A glutamate on a strand of the target, a type VI secretion protein from Acetobacteraceae, lay among the leucine, tryptophan and arginine side chains of a 71-residue helical minibinder. Every structure and outcome described here was computed, and no binding was measured.

Target sequence: MKLVRRALLPLLLGGCSGPSLFARSVAVRRIAIAVAPGANDNTPIALDLVHVSDRPPLATALAGLTAAEWFERRGQFQRDWPRDLDVRSWEVVPGQILPEERLPSPAVSSEALLFALYATPGVHRARVAEGGSLAVRLLAEEMQVVER

Starting binder: MEELTPEDVVLSEEDFAAFRFVLDHRGSTDPEVRRRWEEARARIRRLFERHGGNAVLYWQEFRRRRAERAA

Co-folded model of the target and the binder:
């Protein structure tokens, strides 16, 4: 019984105004990043991991963005929703391997998304379903994400 | 030189500036900034193409110099 994690009860105890009985938490705690040789037309890639609070309008808006739109608008989102986003950023280059690293707990974790700023057209967004450990592979023109 | 060390990597002022510009202005919608961003990105691409086996070392040298200036 790992239902001591149900001791997230703080949400239940402190969340009298937030009645979600099975509040979803998609915290990414470990991430490994591997960048294929020649990826992104042999130029750097910006990668953002975005954790989102339980705010349906915000979560819906982010889920509709391409990576380009996210990177264009992220400053505005962070100003408009200063307590509802936790953004962690990497800048990586073709051929780079970042071994699995442990991440700090995100301040919010109802949703999690990855955005990889490729120069090629495409959505370049991935929704994180479970959280925990991610292996991110940045290929020539697409990002692949494996949850472990 | 497959045995280059980080100390053997020399990053020109222009290359350093290109890396900084690409990072500092990612996501900009200003047309003039976007043009300069694409130019800087193209410069980085050419650098990596010339030094394919050493691109990571050039990137690491950029990060080292950026950190020194931030300290």
């Amino acid at each position: 019984m790992k239902l001591v994690r149900r001791a997230l009860l703080p949400l239940l105890l402190g969340g009298c105004s937030g009645p979600s009985l099975f509040a979803r938490s998609v915290a990414v705690r470990r991430i490994a990043i591997a960048v294929a040789p020649g990826a992104n037309d042999n130029t750097p890639i910006a990668l953002d991991l975005v954790h989102v609070s339980d705010r349906p309008p915000l979560a819906t808006a982010l889920a509709g963005l391409t990576a380009a739109e996210w990177f264009e608008r992220r400053g505005q989102f962070q100003r408009d929703w200063p307590r509802d986003l936790d953004v962690r950023s990497w800048e990586v280059v073709p051929g780079q391997i970042l071994p699995e690293e442990r991440l700090p707990s995100p301040a919010v974790s109802s949703e999690a998304l990855l955005f990889a700023l490729y120069a090629t057209p495409g959505v370049h967004r991935a929704r994180v379903a479970e959280g925990g450990s991610l292996a991110v592979r940045l290929l020539a023109e697409e990002m692949q994400v494996v949850e472990r | 030189m497959e045995e280059l060390t980080p100390e053997d990597v020399v990053l020109s002022e222009e290359d350093f500036a290109a890396f900084r510009f690409v990072l500092d202005h990612r996501g900009s919608t200003d047309p003039e900034v976007r043009r300069r961003w694409e130019e800087a990105r193209a410069r980085i691409r050419r650098l990596f193409e010339r030094h394919g086996g050493n691109a990571v070392l050039y990137w690491q040298e950029f990060r080292r110099r950026r950190a020194e200036r931030a300290a």

That glutamate was Glu91. It formed salt bridges with the binder's Arg26 and Arg66 and touched its Leu23 and Trp59. The binder's second helix lay along the target loop from Asp41 to Pro44, and its third helix reached the target's Val93 and Gln96. Each mutant was made from the best design so far, the incumbent, and compared with it.

G27D was predicted to be strongly harmful. Gly27, in a binder loop, had only grazed the target's Phe71 and Glu72, and the mutant could not be placed on the target with confidence. Aspartate may have been repelled by Glu72, or the loop may have needed the backbone freedom of glycine.

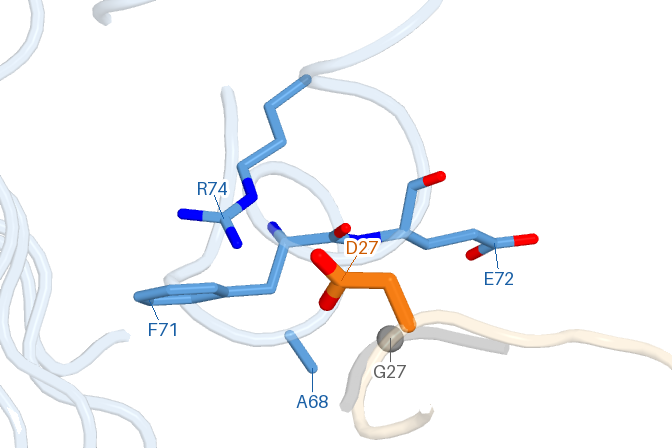
G27D laid onto the earlier pose near Phe71 and Glu72, with the old side chain gray, the new one orange and target residues blue. These views use one predicted model apiece and draw its polar contacts as dashes; only those that persist from model to model count as bonds in the text.

R41V was also predicted to be severely deleterious. In the binder's second helix, Arg41 had lain against the target's Thr43 and hydrogen-bonded to it. No reliable complex emerged with valine, which is much shorter, has no side-chain hydrogen-bonding group and suits helices less well.

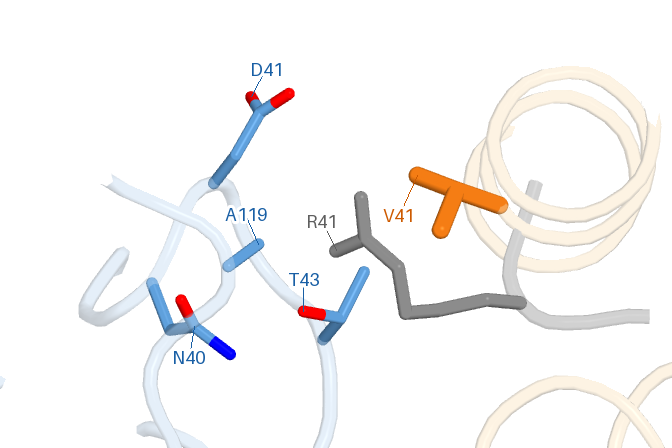
R41V beside the target's Asp41 and Thr43.

L23I, in the first helix, was predicted to be harmful. Leu23 had rested against the target's Glu91, whereas the mutant's position was uncertain. Isoleucine branches closer to the backbone, which might have disturbed the fit, though no modelled contact showed this.

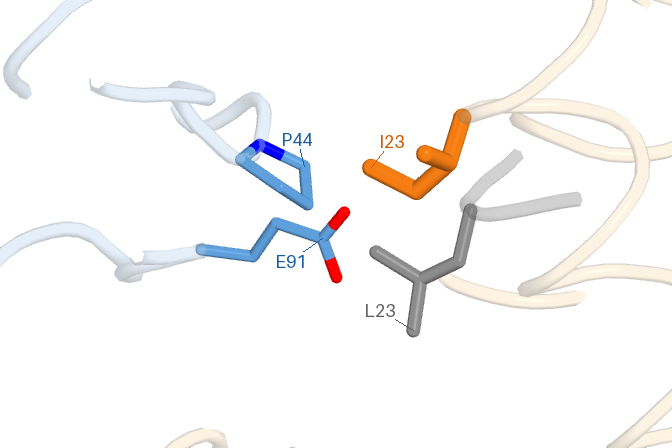
L23I with the target's Pro44 and Glu91.

G53D was predicted to be beneficial, and this mutant became the incumbent. Neither glycine nor aspartate at this loop position kept any steady contact with the target. Elsewhere, the binder's Phe19 gained contact with Pro44, Arg26 reached Ala46, and Trp59 formed a hydrogen bond to Gln96. The effect appeared indirect, perhaps through a steadier turn ahead of the third helix.

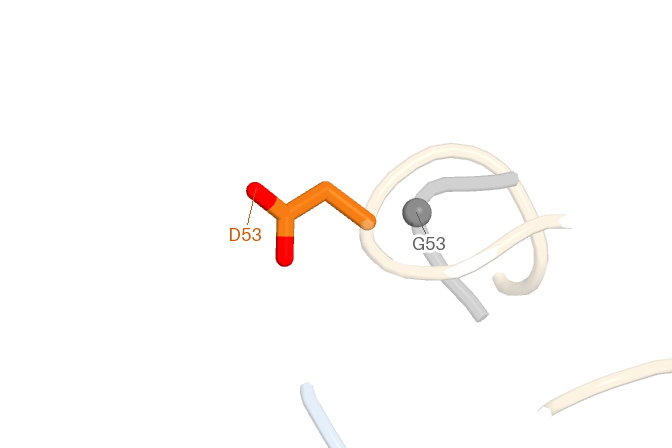
G53D, with no target residue close enough to be drawn.

Together, W59Y and R66E in the third helix were predicted to be deleterious. Trp59 had covered the target's Glu91 and Val93 and hydrogen-bonded to Gln96. Tyrosine touched Val93 and Gln96 and bonded to the backbone of Glu91 instead. Glu66 lost the salt bridge that arginine had made with Glu91, as expected for a reversed charge. The binder also lost Trp37's contact with Ala119 and Arg41's hydrogen bond to Thr43. The cost could not be divided between the two changes.

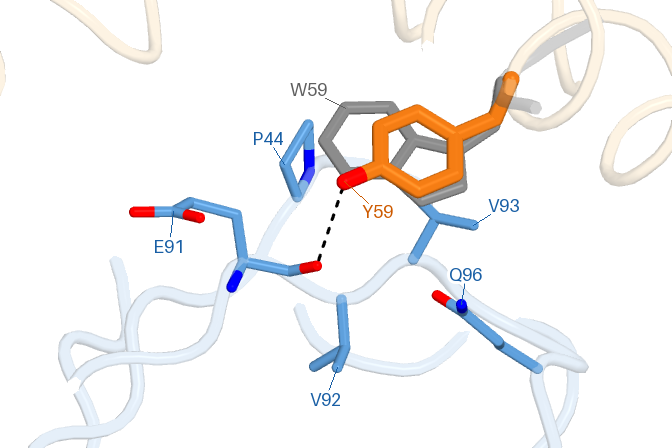
W59Y among the target's Glu91, Val93 and Gln96.

R66K was predicted to be harmful too. Lysine kept the salt bridge to the target's Glu91, although the binder's Trp37 again left Ala119. Positive charge alone seemed insufficient, and arginine's longer reach and broad guanidinium group may have held the carboxylate better.

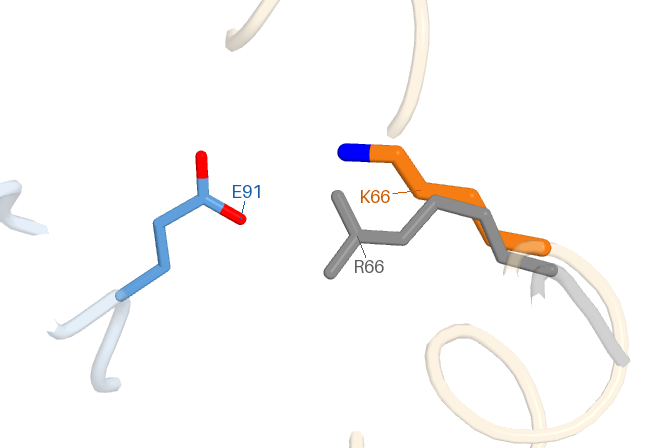
R66K facing the target's Glu91.

L23I, tried again now that the binder carried Asp53, was predicted to be neutral and was not retained. Isoleucine lay against the target's Glu91 just as leucine had. The earlier penalty therefore seemed to depend on the surrounding design more than on any fixed intolerance of branching.

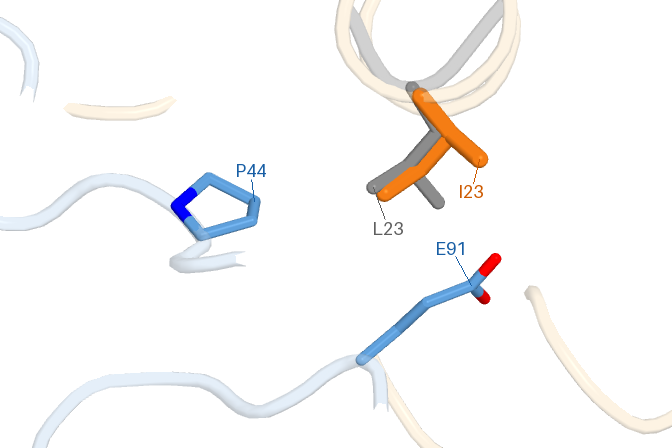
L23I near the target's Pro44 and Glu91.

F48Y was predicted to be highly deleterious. From the second helix, Phe48 had nestled against the target's Asn42, Val93 and Pro94, and with tyrosine no dependable binding mode was found. The added hydroxyl may have been crowded, or buried without a partner, in this largely nonpolar patch.

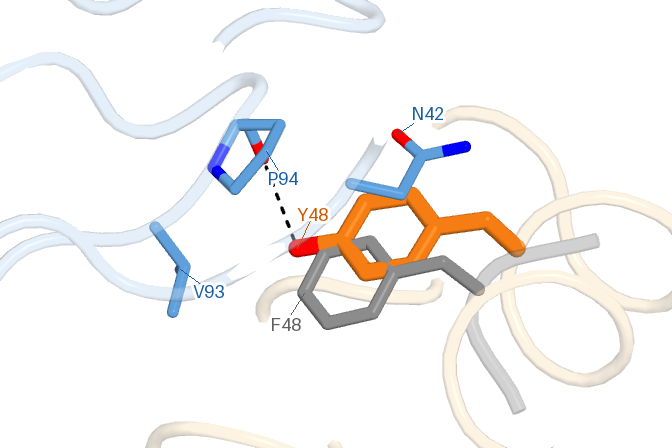
F48Y against the target's Asn42, Val93 and Pro94.

The combination of R26E and V56I was predicted to be very harmful. The binder's Arg26 had touched Ala46 and Leu117 and paired with Glu91, while sitting near the like-charged Arg74. Val56, in the third helix, had only brushed the target from Val93 to Gln96. The mutant had no well-defined placement. Glutamate facing Glu91 was a plausible cause, but the bulkier isoleucine could have contributed.

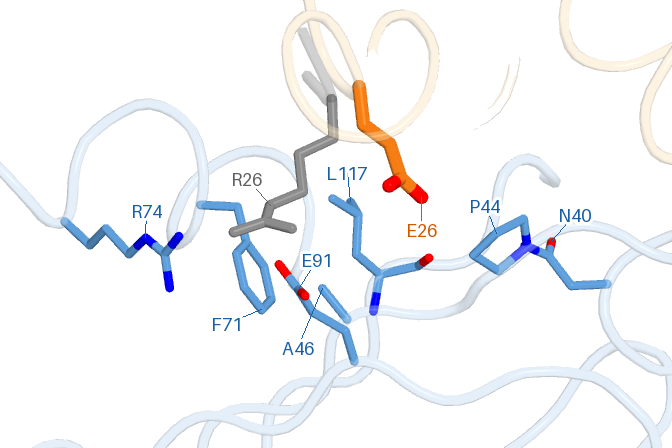
R26E with the target's Ala46, Arg74, Glu91 and Leu117.

On its own, W59Y was predicted to be strongly deleterious. The tryptophan's contacts with the target's Glu91, Val93 and Gln96 gave way to an uncertain complex, suggesting that the smaller phenol ring was a poor substitute for indole. Nothing in the contacts explained why the same change had cost less alongside R66E.

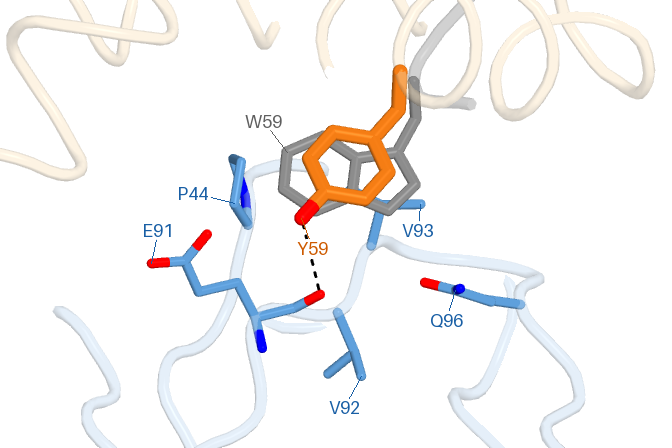
W59Y beside the target's Glu91, Val92, Val93 and Gln96.

R41Y with F48R was predicted to be severely harmful. These second-helix positions had supplied a hydrogen bond to the target's Thr43 and an aromatic cover for Asn42, Val93 and Pro94. The mutant could not be positioned reliably. Putting a charge against valine and proline was probably costly, although neither change was tested alone.

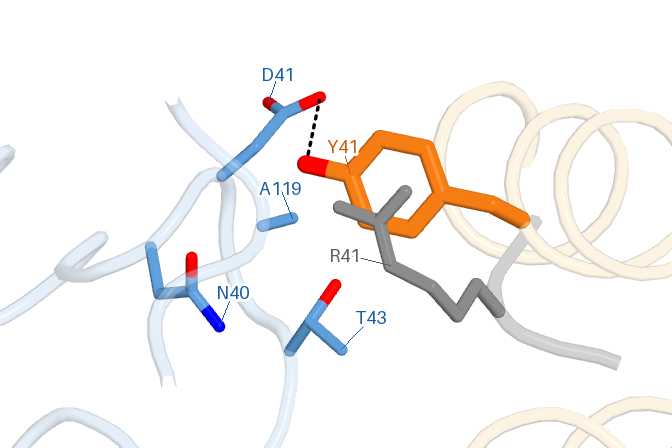
R41Y near the target's Asn40, Asp41 and Thr43.

R45Q was predicted to be highly beneficial and was carried forward. Arg45, in the second helix, had formed a salt bridge with the target's Asp41 and touched Asn42. Glutamine kept the Asn42 contact and hydrogen-bonded to both the side chain and the backbone of Asp41. A shorter, neutral amide apparently fitted this loop better than a long charged group. The binder's Trp37 lost its contact with Ala119 here too, so that contact seemed dispensable.

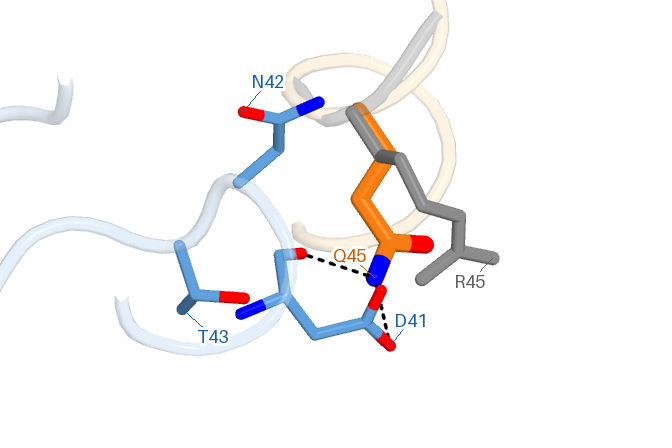
R45Q beside the target's Asp41, Asn42 and Thr43.

Made together, V22I and Q45E were predicted to be very deleterious. Val22, in the first helix, had made only glancing contact with the target's Thr43 and Pro44, while Gln45 had bonded to Asp41. No trustworthy complex was obtained. Glutamate lacks the amide's donor and would face another negative charge, making it the likelier cause, but isoleucine's part remained unresolved.

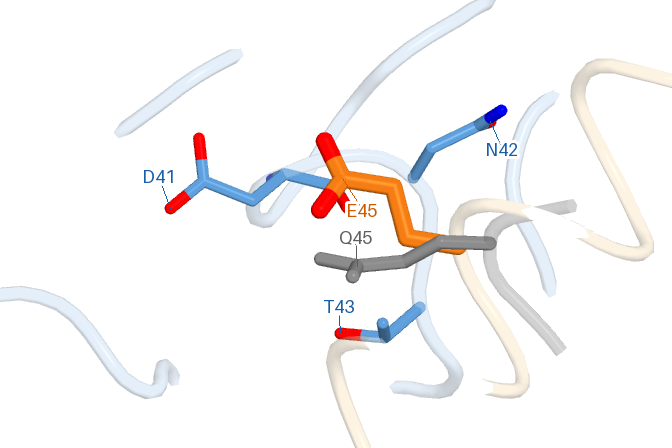
Q45E with the target's Asp41 and Asn42.

V56S was predicted to be strongly harmful. In the incumbent, Val56 rested on the target's Gly95 and Gln96, and the serine mutant had no settled position. Losing valine's nonpolar bulk may have loosened this edge of the interface or the binder's third helix itself.

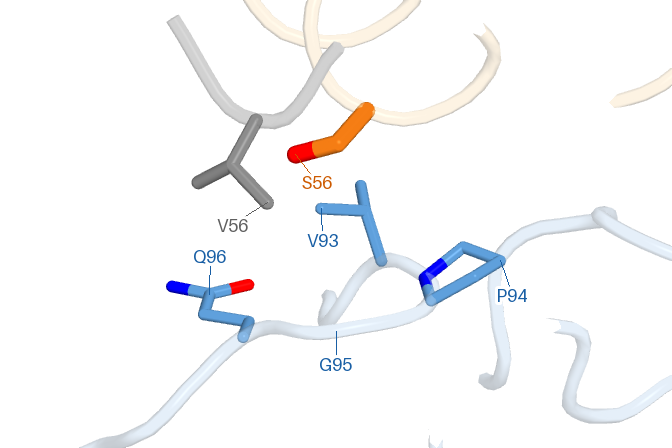
V56S near the target's Gly95 and Gln96.

L23M and R26Y were jointly predicted to be helpful, giving a new incumbent. Methionine kept leucine's contact with the target's Glu91 and also reached Pro44. Arg26 had by then been touching Leu117, still close to the positive Arg74. Tyrosine removed that like-charge pairing, lay along Leu117, Tyr118 and Ala119, and hydrogen-bonded to Asn40 and to the backbones of Pro44, Leu117 and Ala119. The binder's Trp59 gained contact with Pro44, while Gln45 lost its bond to the Asp41 side chain. Tyrosine's new contacts were the more extensive, but the gain belonged to the pair.

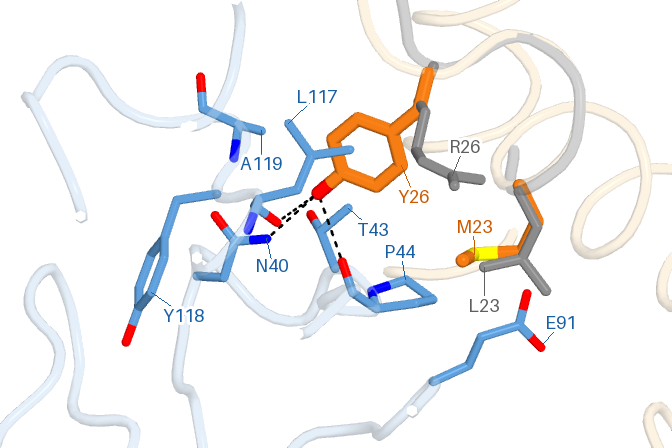
R26Y and L23M among the target's Asn40, Pro44, Glu91, Leu117, Tyr118 and Ala119.

Y26E was predicted to be severely deleterious. Tyrosine's packing and hydrogen bonds between the target's Asn40 and Ala119 were replaced by a complex too uncertain to interpret. Glutamate offers no ring and cannot donate to backbone carbonyls, which probably left it ill suited to this spot.

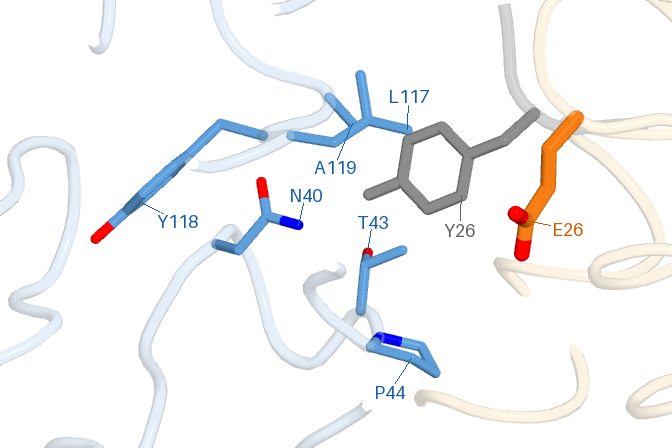
Y26E laid onto the earlier pose, with the target's Asn40, Pro44, Leu117 and Ala119.

For W37Y, the effect was predicted to be highly harmful. Trp37, in the second helix, had leaned on the target's Thr43, and the mutant lacked a credible placement. That modest contact hardly explained so large a loss, and the indole may also have supported the binder's own fold.

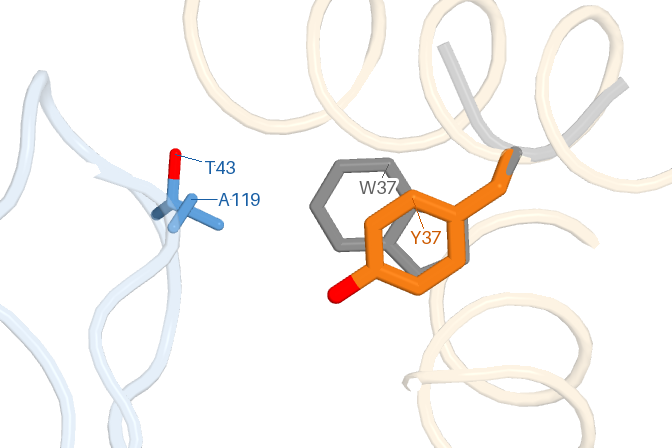
W37Y laid onto the earlier pose beside the target's Thr43 and Ala119.

F48H was predicted to be strongly deleterious. Phenylalanine had still covered the target's Asn42, Val93 and Pro94, but histidine yielded no convincing complex. Taken with the tyrosine and arginine mutants, this suggested that the patch preferred a wholly nonpolar ring.

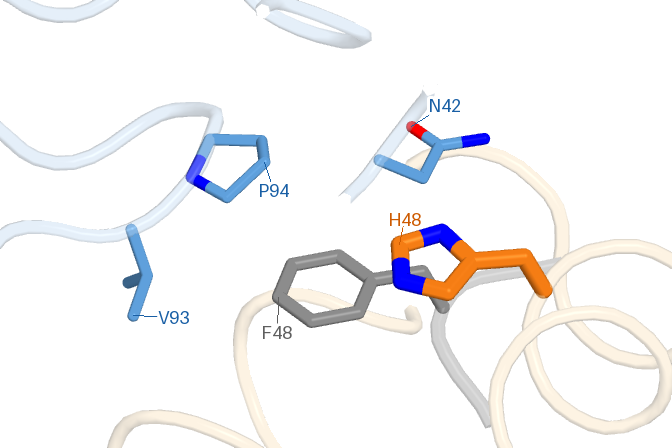
F48H facing the target's Asn42, Val93 and Pro94.

Y26L was predicted to be harmful. Leucine kept contact with the target's Leu117 but lost tyrosine's hydrogen bonds and its reach to Tyr118 and Ala119. A salt bridge from the binder's Arg63 to Glu91 also disappeared. Since Met23 was still present, the result supported a contribution from tyrosine that nonpolar bulk alone could not supply.

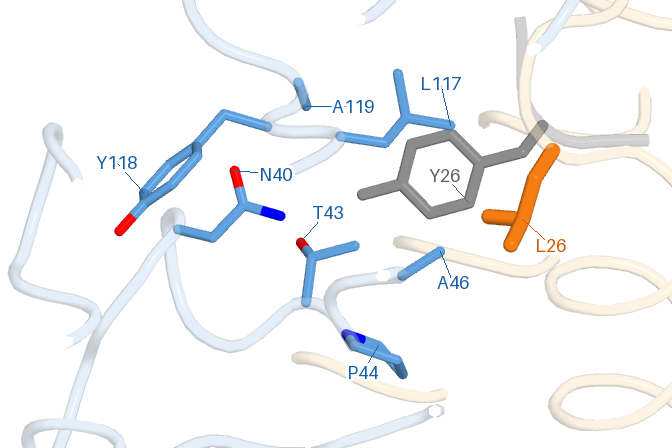
Y26L with the target's Asn40, Pro44, Leu117, Tyr118 and Ala119.

The best design overall carried L23M, R26Y, R45Q and G53D. It was predicted to be far better than the starting binder, and its interface was modelled with confidence.

Final binder: MEELTPEDVVLSEEDFAAFRFVMDHYGSTDPEVRRRWEEARARIQRLFERHGDNAVLYWQEFRRRRAERAA

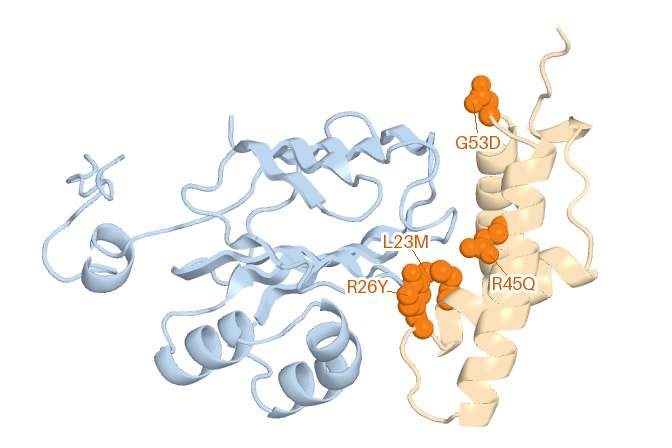
The whole final complex, with the target pale blue, the binder pale orange and side chains that differ from the start as orange spheres.

The predictions favored a binder that surrounded the target's Pro44 with nonpolar side chains, here Phe19, Met23, Ile44 and Trp59, and met Glu91 with arginines at 63 and 66. They favored phenylalanine at 48 over Val93 and Pro94, valine at 56 against Gly95 and Gln96, and tryptophan at 59 spanning the Glu91 strand and bonding to Gln96. Along the target's loops, they preferred tyrosine at 26 for both packing and backbone hydrogen bonds, Trp37 and Arg41 against Thr43, and a neutral amide at 45 beside Asp41. Aspartate at 53 appeared to help without touching the target.

The predictions disfavored acidic residues at binder positions 26 and 27 and, on the evidence of paired changes only, at 45 and 66. They also argued against polar groups at 48, serine at 56, valine at 41, lysine at 66, and tyrosine in place of either interface tryptophan.